Side-chain preferences of an antibody Fv directed at cytochrome c oxidase subunit 2

The target was subunit 2 of cytochrome c oxidase from Alicyclobacillus, part of the respiratory enzyme that reduces oxygen to water. The site addressed by the binder, an antibody Fv, consisted mainly of strand residues and neighbouring loops. All structures and binding effects described here were inferred by computation, and none was observed experimentally.

The target sequence was: MKWLWLGVAAAAGLAAGCGAASSGGNTAPPADAVKVNVEASNWKWTIDKTTFKVGQPIDFRVRATEGAHGFSIAGTNINQTVAQGQDPVDVVWKPDKPGTYTIQCDVYCGTGHGSMQTQITVTP

The starting Fv sequences were: VH: QVQLVQSGAEVKKPGASVKVSCKASGYTFTRYTINWVRQAPGQGLEWMGDIYTFVDYAQYDKKFQGRVTMTRDTSISTAYMELSRLRSDDTAVYYCARMVVRADLPKGLDVWGQGTTVTVSS VL: DIQMTQSPSFLSASVGDRVTITCRASQGISSYLAWYQQKPEKAPKRLIYAASSLASGVPSRFSGSGSGTEFTLTISSLQPEDFATYYCQQNFDRFLTFGQGTKLEIK

Co-folded model of the target and the binder:
Amino acid sequence: MKWLWLGVAAAAGLAAGCGAASSGGNTAPPADAVKVNVEASNWKWTIDKTTFKVGQPIDFRVRATEGAHGFSIAGTNINQTVAQGQDPVDVVWKPDKPGTYTIQCDVYCGTGHGSMQTQITVTP
Amino acid sequence: QVQLVQSGAEVKKPGASVKVSCKASGYTFTRYTINWVRQAPGQGLEWMGDIYTFVDYAQYDKKFQGRVTMTRDTSISTAYMELSRLRSDDTAVYYCARMVVRADLPKGLDVWGQGTTVTVSS
Amino acid sequence: DIQMTQSPSFLSASVGDRVTITCRASQGISSYLAWYQQKPEKAPKRLIYAASSLASGVPSRFSGSGSGTEFTLTISSLQPEDFATYYCQQNFDRFLTFGQGTKLEIK
């Protein structure tokens, strides 16, 4: 079992904080956002685009086909919980620094939890 | 103070349903699952299932699949367990208990409710 | 299903004794095991988590050890308040299971 830091966003107040506290996730996506489908299964992230530009808004449409998971981008305050049987959730992020970012699960989701991660690249 | 306070004792006839509530206080409700564990008289602990609180997603032990429904209302920090088509061997104390959902360290059931006695008799 | 088997089912001991309760998992569960104490008509109380980490407020005479499939709860010097039923529980997968319990009685 691998160690992952659970970066639960500081409470926006109420009990739905994890789902509601994701940065940018509470507002309508910008019209110029790149739309990206993100799918969680046990225990894998499937993402249809993994390279982006600094300053380009991204609209991650996140859903789960199996189980319950936490979509998290390491080093950011982005996190969004998803579970099977629920509609996709839009998570908006505008990266301000180039680099390689790890998408990981921040909700314990079973035996493959520690290896449930993938990477995306943000270019200048 | 962290606590889980459950609804009071119930007496039911076979074939009925029971719904037990579990109200959380003193902590961030959405950072823990709520687990339901029952104990028949003189018997051991039996895990029934759990519910994530940040999403409405529950998992049940196969023994209870089809008869149990676990729900929650995050606006009042309350979880519910409903068991249907009761029979006499469902007579037990029903506990709710929380487990942290942090990414890398499940720590078992650290806080328990006081228990709810459900008696099923004709 | 991960089955948890405790040994012994019943244990009779005197105040001051060192007691050992074992728990065996039907498959490897790493260190994802907790121990609980339950007194009559009370909810269980967590004693140990992660196989060996002492829960807050639990006396240091309680200790846990083991990993993989074999685990041990030890009480180094039994006190009158330790007469209770003890349960192990795996939290390695999403379907939690308890051992059948060990009732510790005063001799």

Residues were numbered sequentially along each chain, not by an antibody convention, and those labelled heavy or light belong to the binder. Each mutant was made from, and compared with, the best design up to that point, termed the reference. The starting Fv was the first reference.

The first change, heavy Tyr57Gly, removed a CDR-H2 side chain that lay against target Gly67, Ala68, Ala83 and Gln84. In the predictions, this mutant behaved as a compromised binder. It could not be placed reliably on the target, so no new contacts could be assigned. The loss of a broad ring spanning two target segments was a likely cause, although glycine may also have loosened the loop.

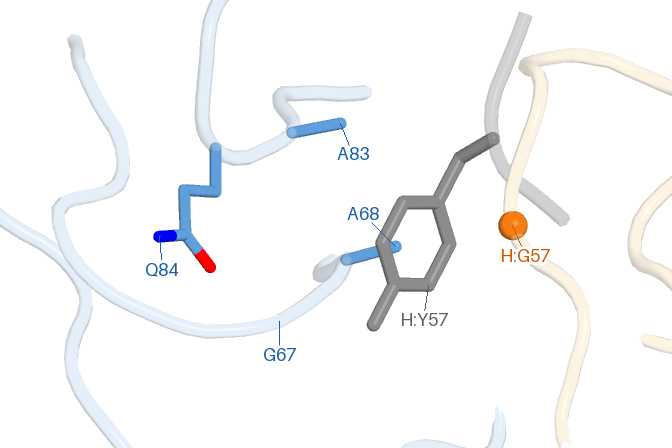
Heavy Tyr57Gly with target Gly67, Ala68, Ala83 and Gln84, showing the old side chain in gray, the new one in orange and target residues in blue. Here and below, any dashes link polar atoms that lie close in one sampled model; the description keeps to bonds found in a majority of the models.

Heavy Asp104Asn neutralised a CDR-H3 residue that only grazed target His113. This form of the binder was predicted to grip the target about as tightly as the reference, and it was not retained. Asparagine kept the marginal contact with His113, while heavy Val55 gained one with target Gln86. The negative charge appeared to contribute little.

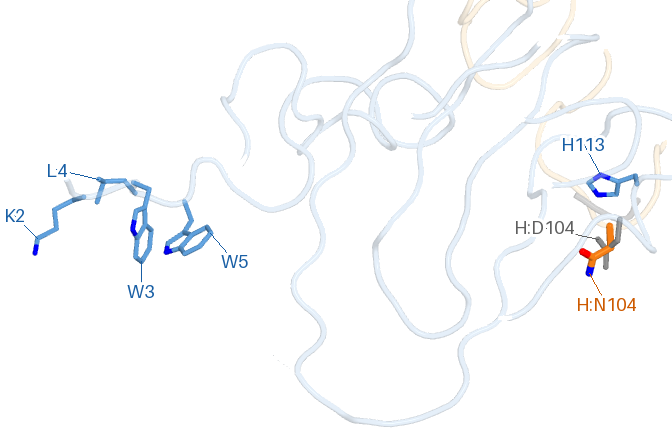
Heavy Asp104Asn with target His113 and the segment from Lys2 to Trp5.

Heavy Tyr52 in CDR-H2 rested on target Ala68 and Val107 and formed a hydrogen bond to the backbone of target Tyr108. The Tyr52Ser mutant was built from the reference and was computed to be the weaker binder. No dependable model of its complex emerged. Serine retains a hydroxyl group, but was probably too short to reach the same backbone or fill the space left by the ring.

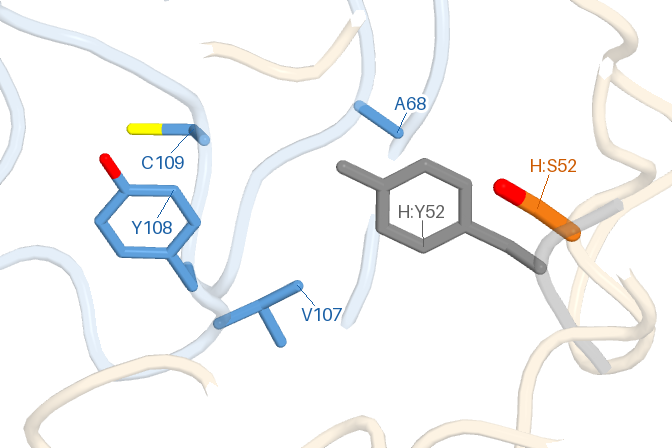
Heavy Tyr52Ser with target Ala68, Val107, Tyr108 and Cys109.

Heavy Asp104Trp put a large aromatic group in place of the aspartate that brushed target His113. It made predicted binding no different to any clear degree. The tryptophan settled against target Gln104, which suggested that there was room for bulk here but little to be earned from it.

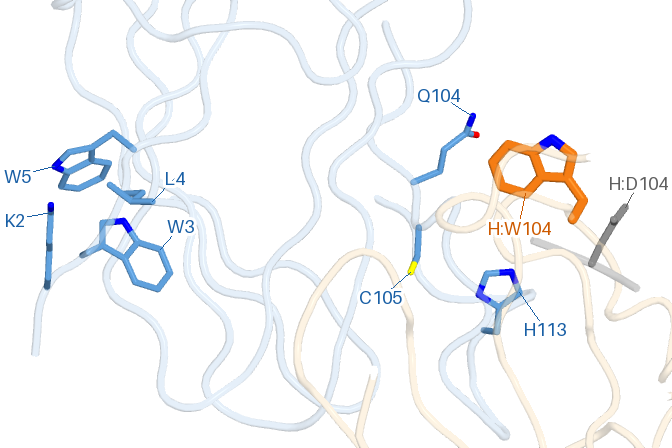
Heavy Asp104Trp with target residues including Gln104, Cys105 and His113.

The same aspartate, with its slight contact to target His113, was next replaced in heavy Asp104Tyr. With this change, affinity was expected to stay roughly where it was. Tyrosine formed a hydrogen bond to target Gln104 and lay against both that residue and target Asp106, and the Fv shifted on the target. The rearrangement may have offset any benefit from the added contacts, and the starting Fv remained the reference.

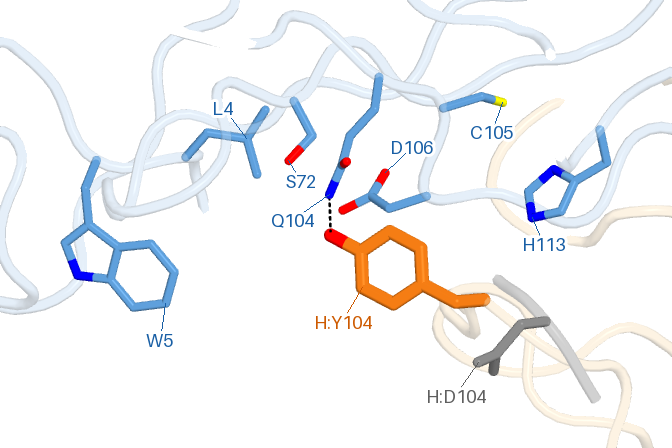
Heavy Asp104Tyr with target residues including Ser72, Gln104, Asp106 and His113.

Heavy Pro106Ser altered a CDR-H3 residue that sat against target Tyr108. Owing to this change, the modelled interaction was undermined. The mutant had no trustworthy binding orientation from which to read contacts. Proline offers a compact nonpolar surface to aromatic rings and also restrains its own backbone, and a small polar serine would probably have supplied neither property.

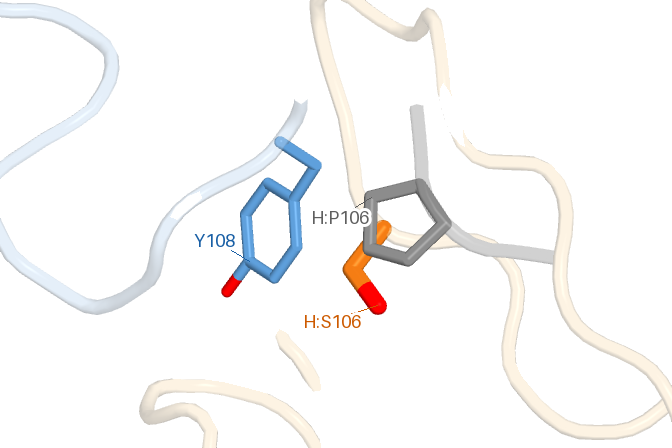
Heavy Pro106Ser with target Tyr108.

Heavy Arg102Lys exchanged one positive side chain for another in CDR-H3, where arginine had made only glancing contact with target Asp106. The mutant behaved computationally as an improved binder and became the reference. Lysine formed a salt bridge with Asp106 and a hydrogen bond to target Asn79, while light Arg94 lost its contact with target Gly110. Since the charge was unchanged, the gain plausibly reflected fit, with the slimmer lysine reaching a position that the broad guanidinium group had not.

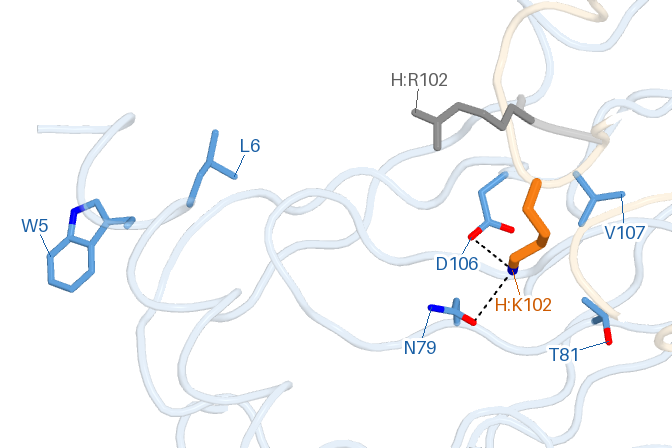
Heavy Arg102Lys with target residues including Asn79, Thr81, Asp106 and Val107.

Heavy Asp104Asn was then made in the new reference, in which the aspartate had a hydrogen bond to target His113. This form was predicted to hold the target about as firmly as its parent, and it was not kept. Asparagine gave up the bond and only skimmed target Tyr108, implying that the bond to His113 had been worth little.

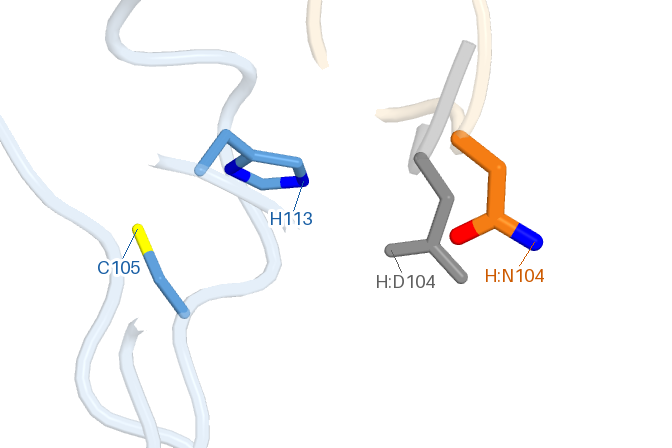
Heavy Asp104Asn with target Cys105 and His113.

Heavy Pro106Trp replaced the proline beside target Tyr108 with a much larger ring system. Of the mutant and the reference, the mutant was the weaker predicted binder. Tryptophan still lay against Tyr108, the backbones of light Asn91 and Asp93 gained hydrogen bonds to that residue, and heavy Val55 reached target Gln86. These contacts did not explain the decline. Taken with the serine mutant, the result suggested that proline mattered for its particular shape or its restraint of the loop.

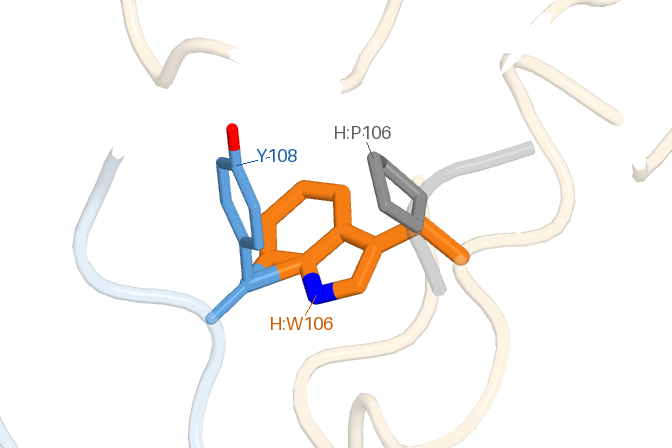
Heavy Pro106Trp with target Tyr108.

Light Arg94Val shortened and neutralised a CDR-L3 residue that rested on target Cys109. It made predicted binding much stronger and was carried forward with heavy Lys102. Valine kept the Cys109 contact, and light Tyr32 came to lie against target Tyr108. At the same time, heavy Tyr52 lost its contact with target Val107 and its bond to the Tyr108 backbone, and heavy Lys102 lost its bond to target Asn79. The contacts alone did not account for so large a gain. A compact nonpolar group may have suited the cysteine better than a flexible, charged one that is costly to withdraw from water.

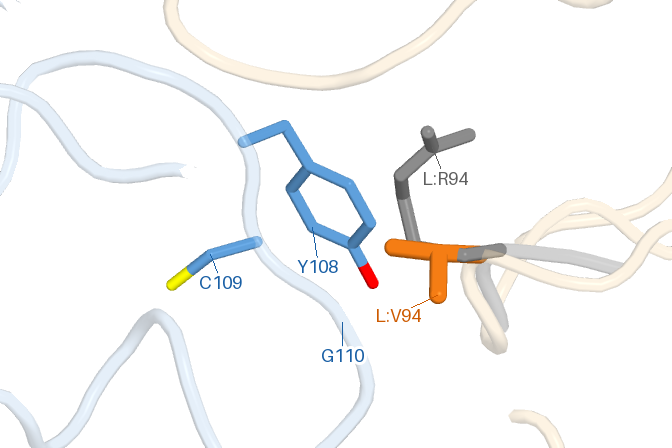
Light Arg94Val with target Tyr108, Cys109 and Gly110.

Light Val94Ile added one carbon to the side chain now touching target Cys109. With this change, affinity was expected to decrease, so valine was retained. Isoleucine made the same contact, and heavy Lys102 gained a hydrogen bond to target Asn79 and a salt bridge with target Asp106, leaving no obvious cause among the contacts. A close limit on size at light position 94 would be consistent with both isoleucine and arginine ranking below valine.

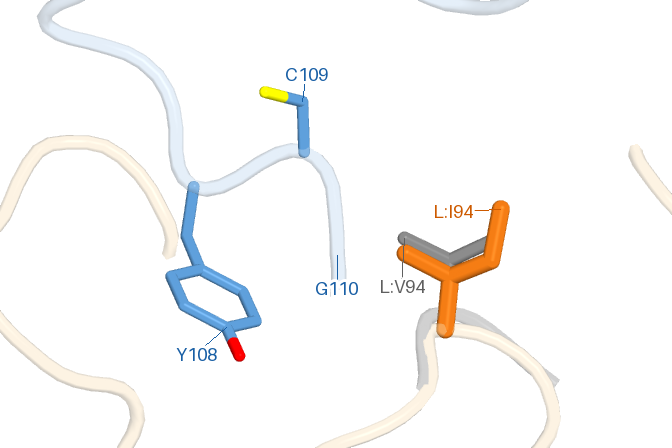
Light Val94Ile with target Tyr108, Cys109 and Gly110.

Heavy Tyr57Phe removed only the hydroxyl group from the ring that covered target Gly67, Ala68, Ala83 and Gln84. The modelled interaction was essentially undisturbed, and the reference kept its tyrosine. Phenylalanine met the same target residues. Set beside the glycine mutant, this pointed to the ring as the useful feature, since the small glycine and alanine residues of the target allow a flat side chain to approach closely.

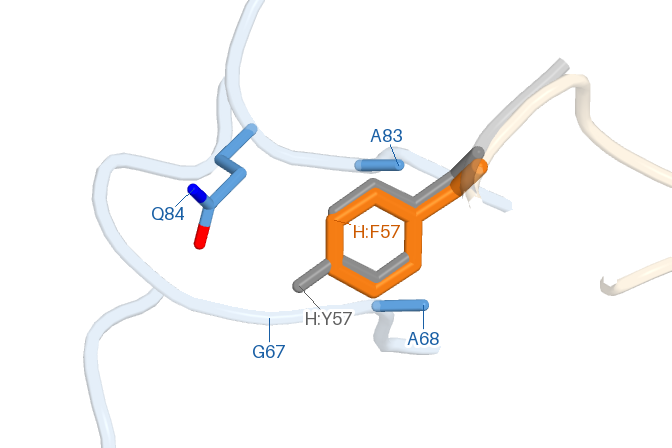
Heavy Tyr57Phe with target Gly67, Ala68, Ala83 and Gln84.

Heavy Lys102Asn substituted a short neutral amide for the lysine, which in this reference lay along target Val107. The mutant behaved in the predictions as a severely compromised binder. Asparagine scarcely reached target Asp106 and Val107. A new contact between heavy Val55 and target Gln86, and a hydrogen bond from heavy Tyr57 to target Gln84, did not compensate. With arginine also ranking below lysine, the position seemed to favor a long, slender side chain, although this change could not separate the loss of length from the loss of charge.

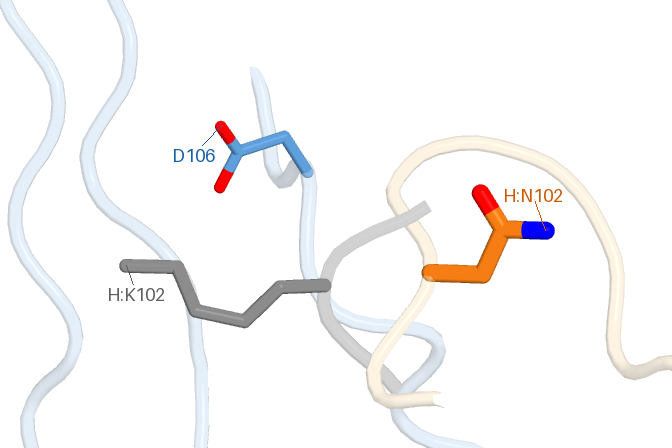
Heavy Lys102Asn with target Asp106, the previous binder being superimposed on the new pose.

Heavy Val101 in CDR-H3 pressed against target Val107 and shared a main-chain hydrogen bond with target Tyr108. The Val101Ser form was predicted to grip the target far less tightly. The main-chain bond survived, but the Val107 contact disappeared. Elsewhere, heavy Tyr57 gained a hydrogen bond to target Gln84, and heavy Lys102 bonded to target Asn79 and paired with target Asp106. These polar additions apparently could not replace the nonpolar packing of valine, whose branched side chain may also have favored the extended backbone suited to pairing with the target.

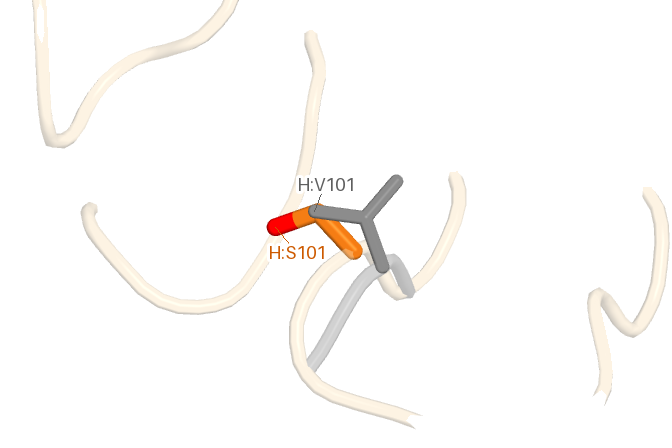
Heavy Val101Ser, with the previous binder superimposed on the new pose and no target residue near enough to be drawn.

Light Asn91Tyr enlarged a CDR-L3 residue that had only a faint contact with target Tyr108. Built from the reference, the mutant was computed to be the stronger binder, and the change was kept. The new tyrosine also barely reached Tyr108, but heavy Val101 now packed against that residue and heavy Lys102 against target Thr81. The benefit was therefore probably indirect, perhaps arising from the ring supporting the neighbouring CDR-H3 loop.

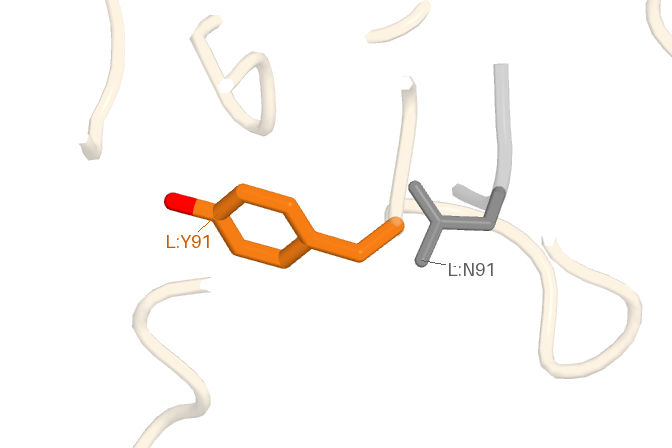
Light Asn91Tyr, with no target residue near enough to be drawn.

The best design overall carried heavy Arg102Lys + light Asn91Tyr + light Arg94Val. It was predicted to bind far better than the starting Fv, and its interface was modelled with confidence.

Its sequences were: VH: QVQLVQSGAEVKKPGASVKVSCKASGYTFTRYTINWVRQAPGQGLEWMGDIYTFVDYAQYDKKFQGRVTMTRDTSISTAYMELSRLRSDDTAVYYCARMVVKADLPKGLDVWGQGTTVTVSS VL: DIQMTQSPSFLSASVGDRVTITCRASQGISSYLAWYQQKPEKAPKRLIYAASSLASGVPSRFSGSGSGTEFTLTISSLQPEDFATYYCQQYFDVFLTFGQGTKLEIK

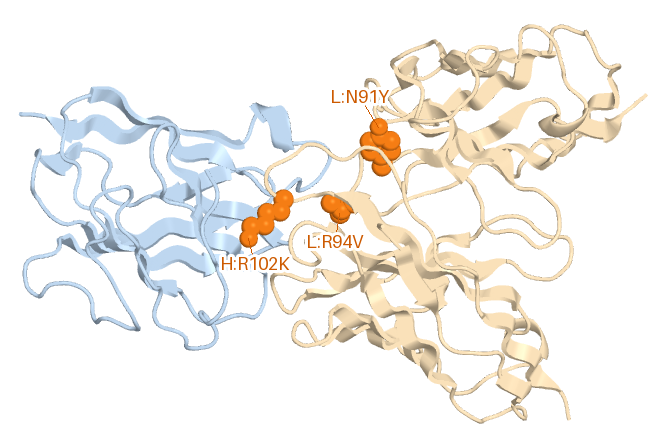
The final complex, with the target in pale blue, the binder in pale orange and the side chains that differ from the start as orange spheres.

Taken together, the predictions favored a binder that engaged the target loop from Asp106 to Thr111 through both backbone pairing and nonpolar packing. In the final model, heavy Ala103, heavy Val101 and light Phe92 made main-chain hydrogen bonds with target Asp106, Tyr108 and Thr111, respectively, while heavy Val101, heavy Pro106 and light Tyr32 gathered around Tyr108. The preferred side chains were valine at heavy 101, lysine at heavy 102, proline at heavy 106, a compact valine at light 94 against target Cys109, and tyrosine at light 91 in an apparently supporting role. On the adjacent strands, the predictions favored tyrosine at heavy 52 and an aromatic ring, with or without a hydroxyl, at heavy 57. Heavy Phe54 and Val55 also packed there but were not varied.

The predictions argued against replacing the packing residues at heavy 52, 57, 101 and 106 with small or polar ones. They also disfavored tryptophan at heavy 106, arginine or asparagine at heavy 102, and the larger isoleucine or arginine at light 94. Heavy 104 accepted amide and aromatic side chains without clear gain. Additional hydrogen bonds and salt bridges appeared in several mutants predicted to bind more weakly, so side-chain size and fit at the central positions were the better guide to what this target preferred.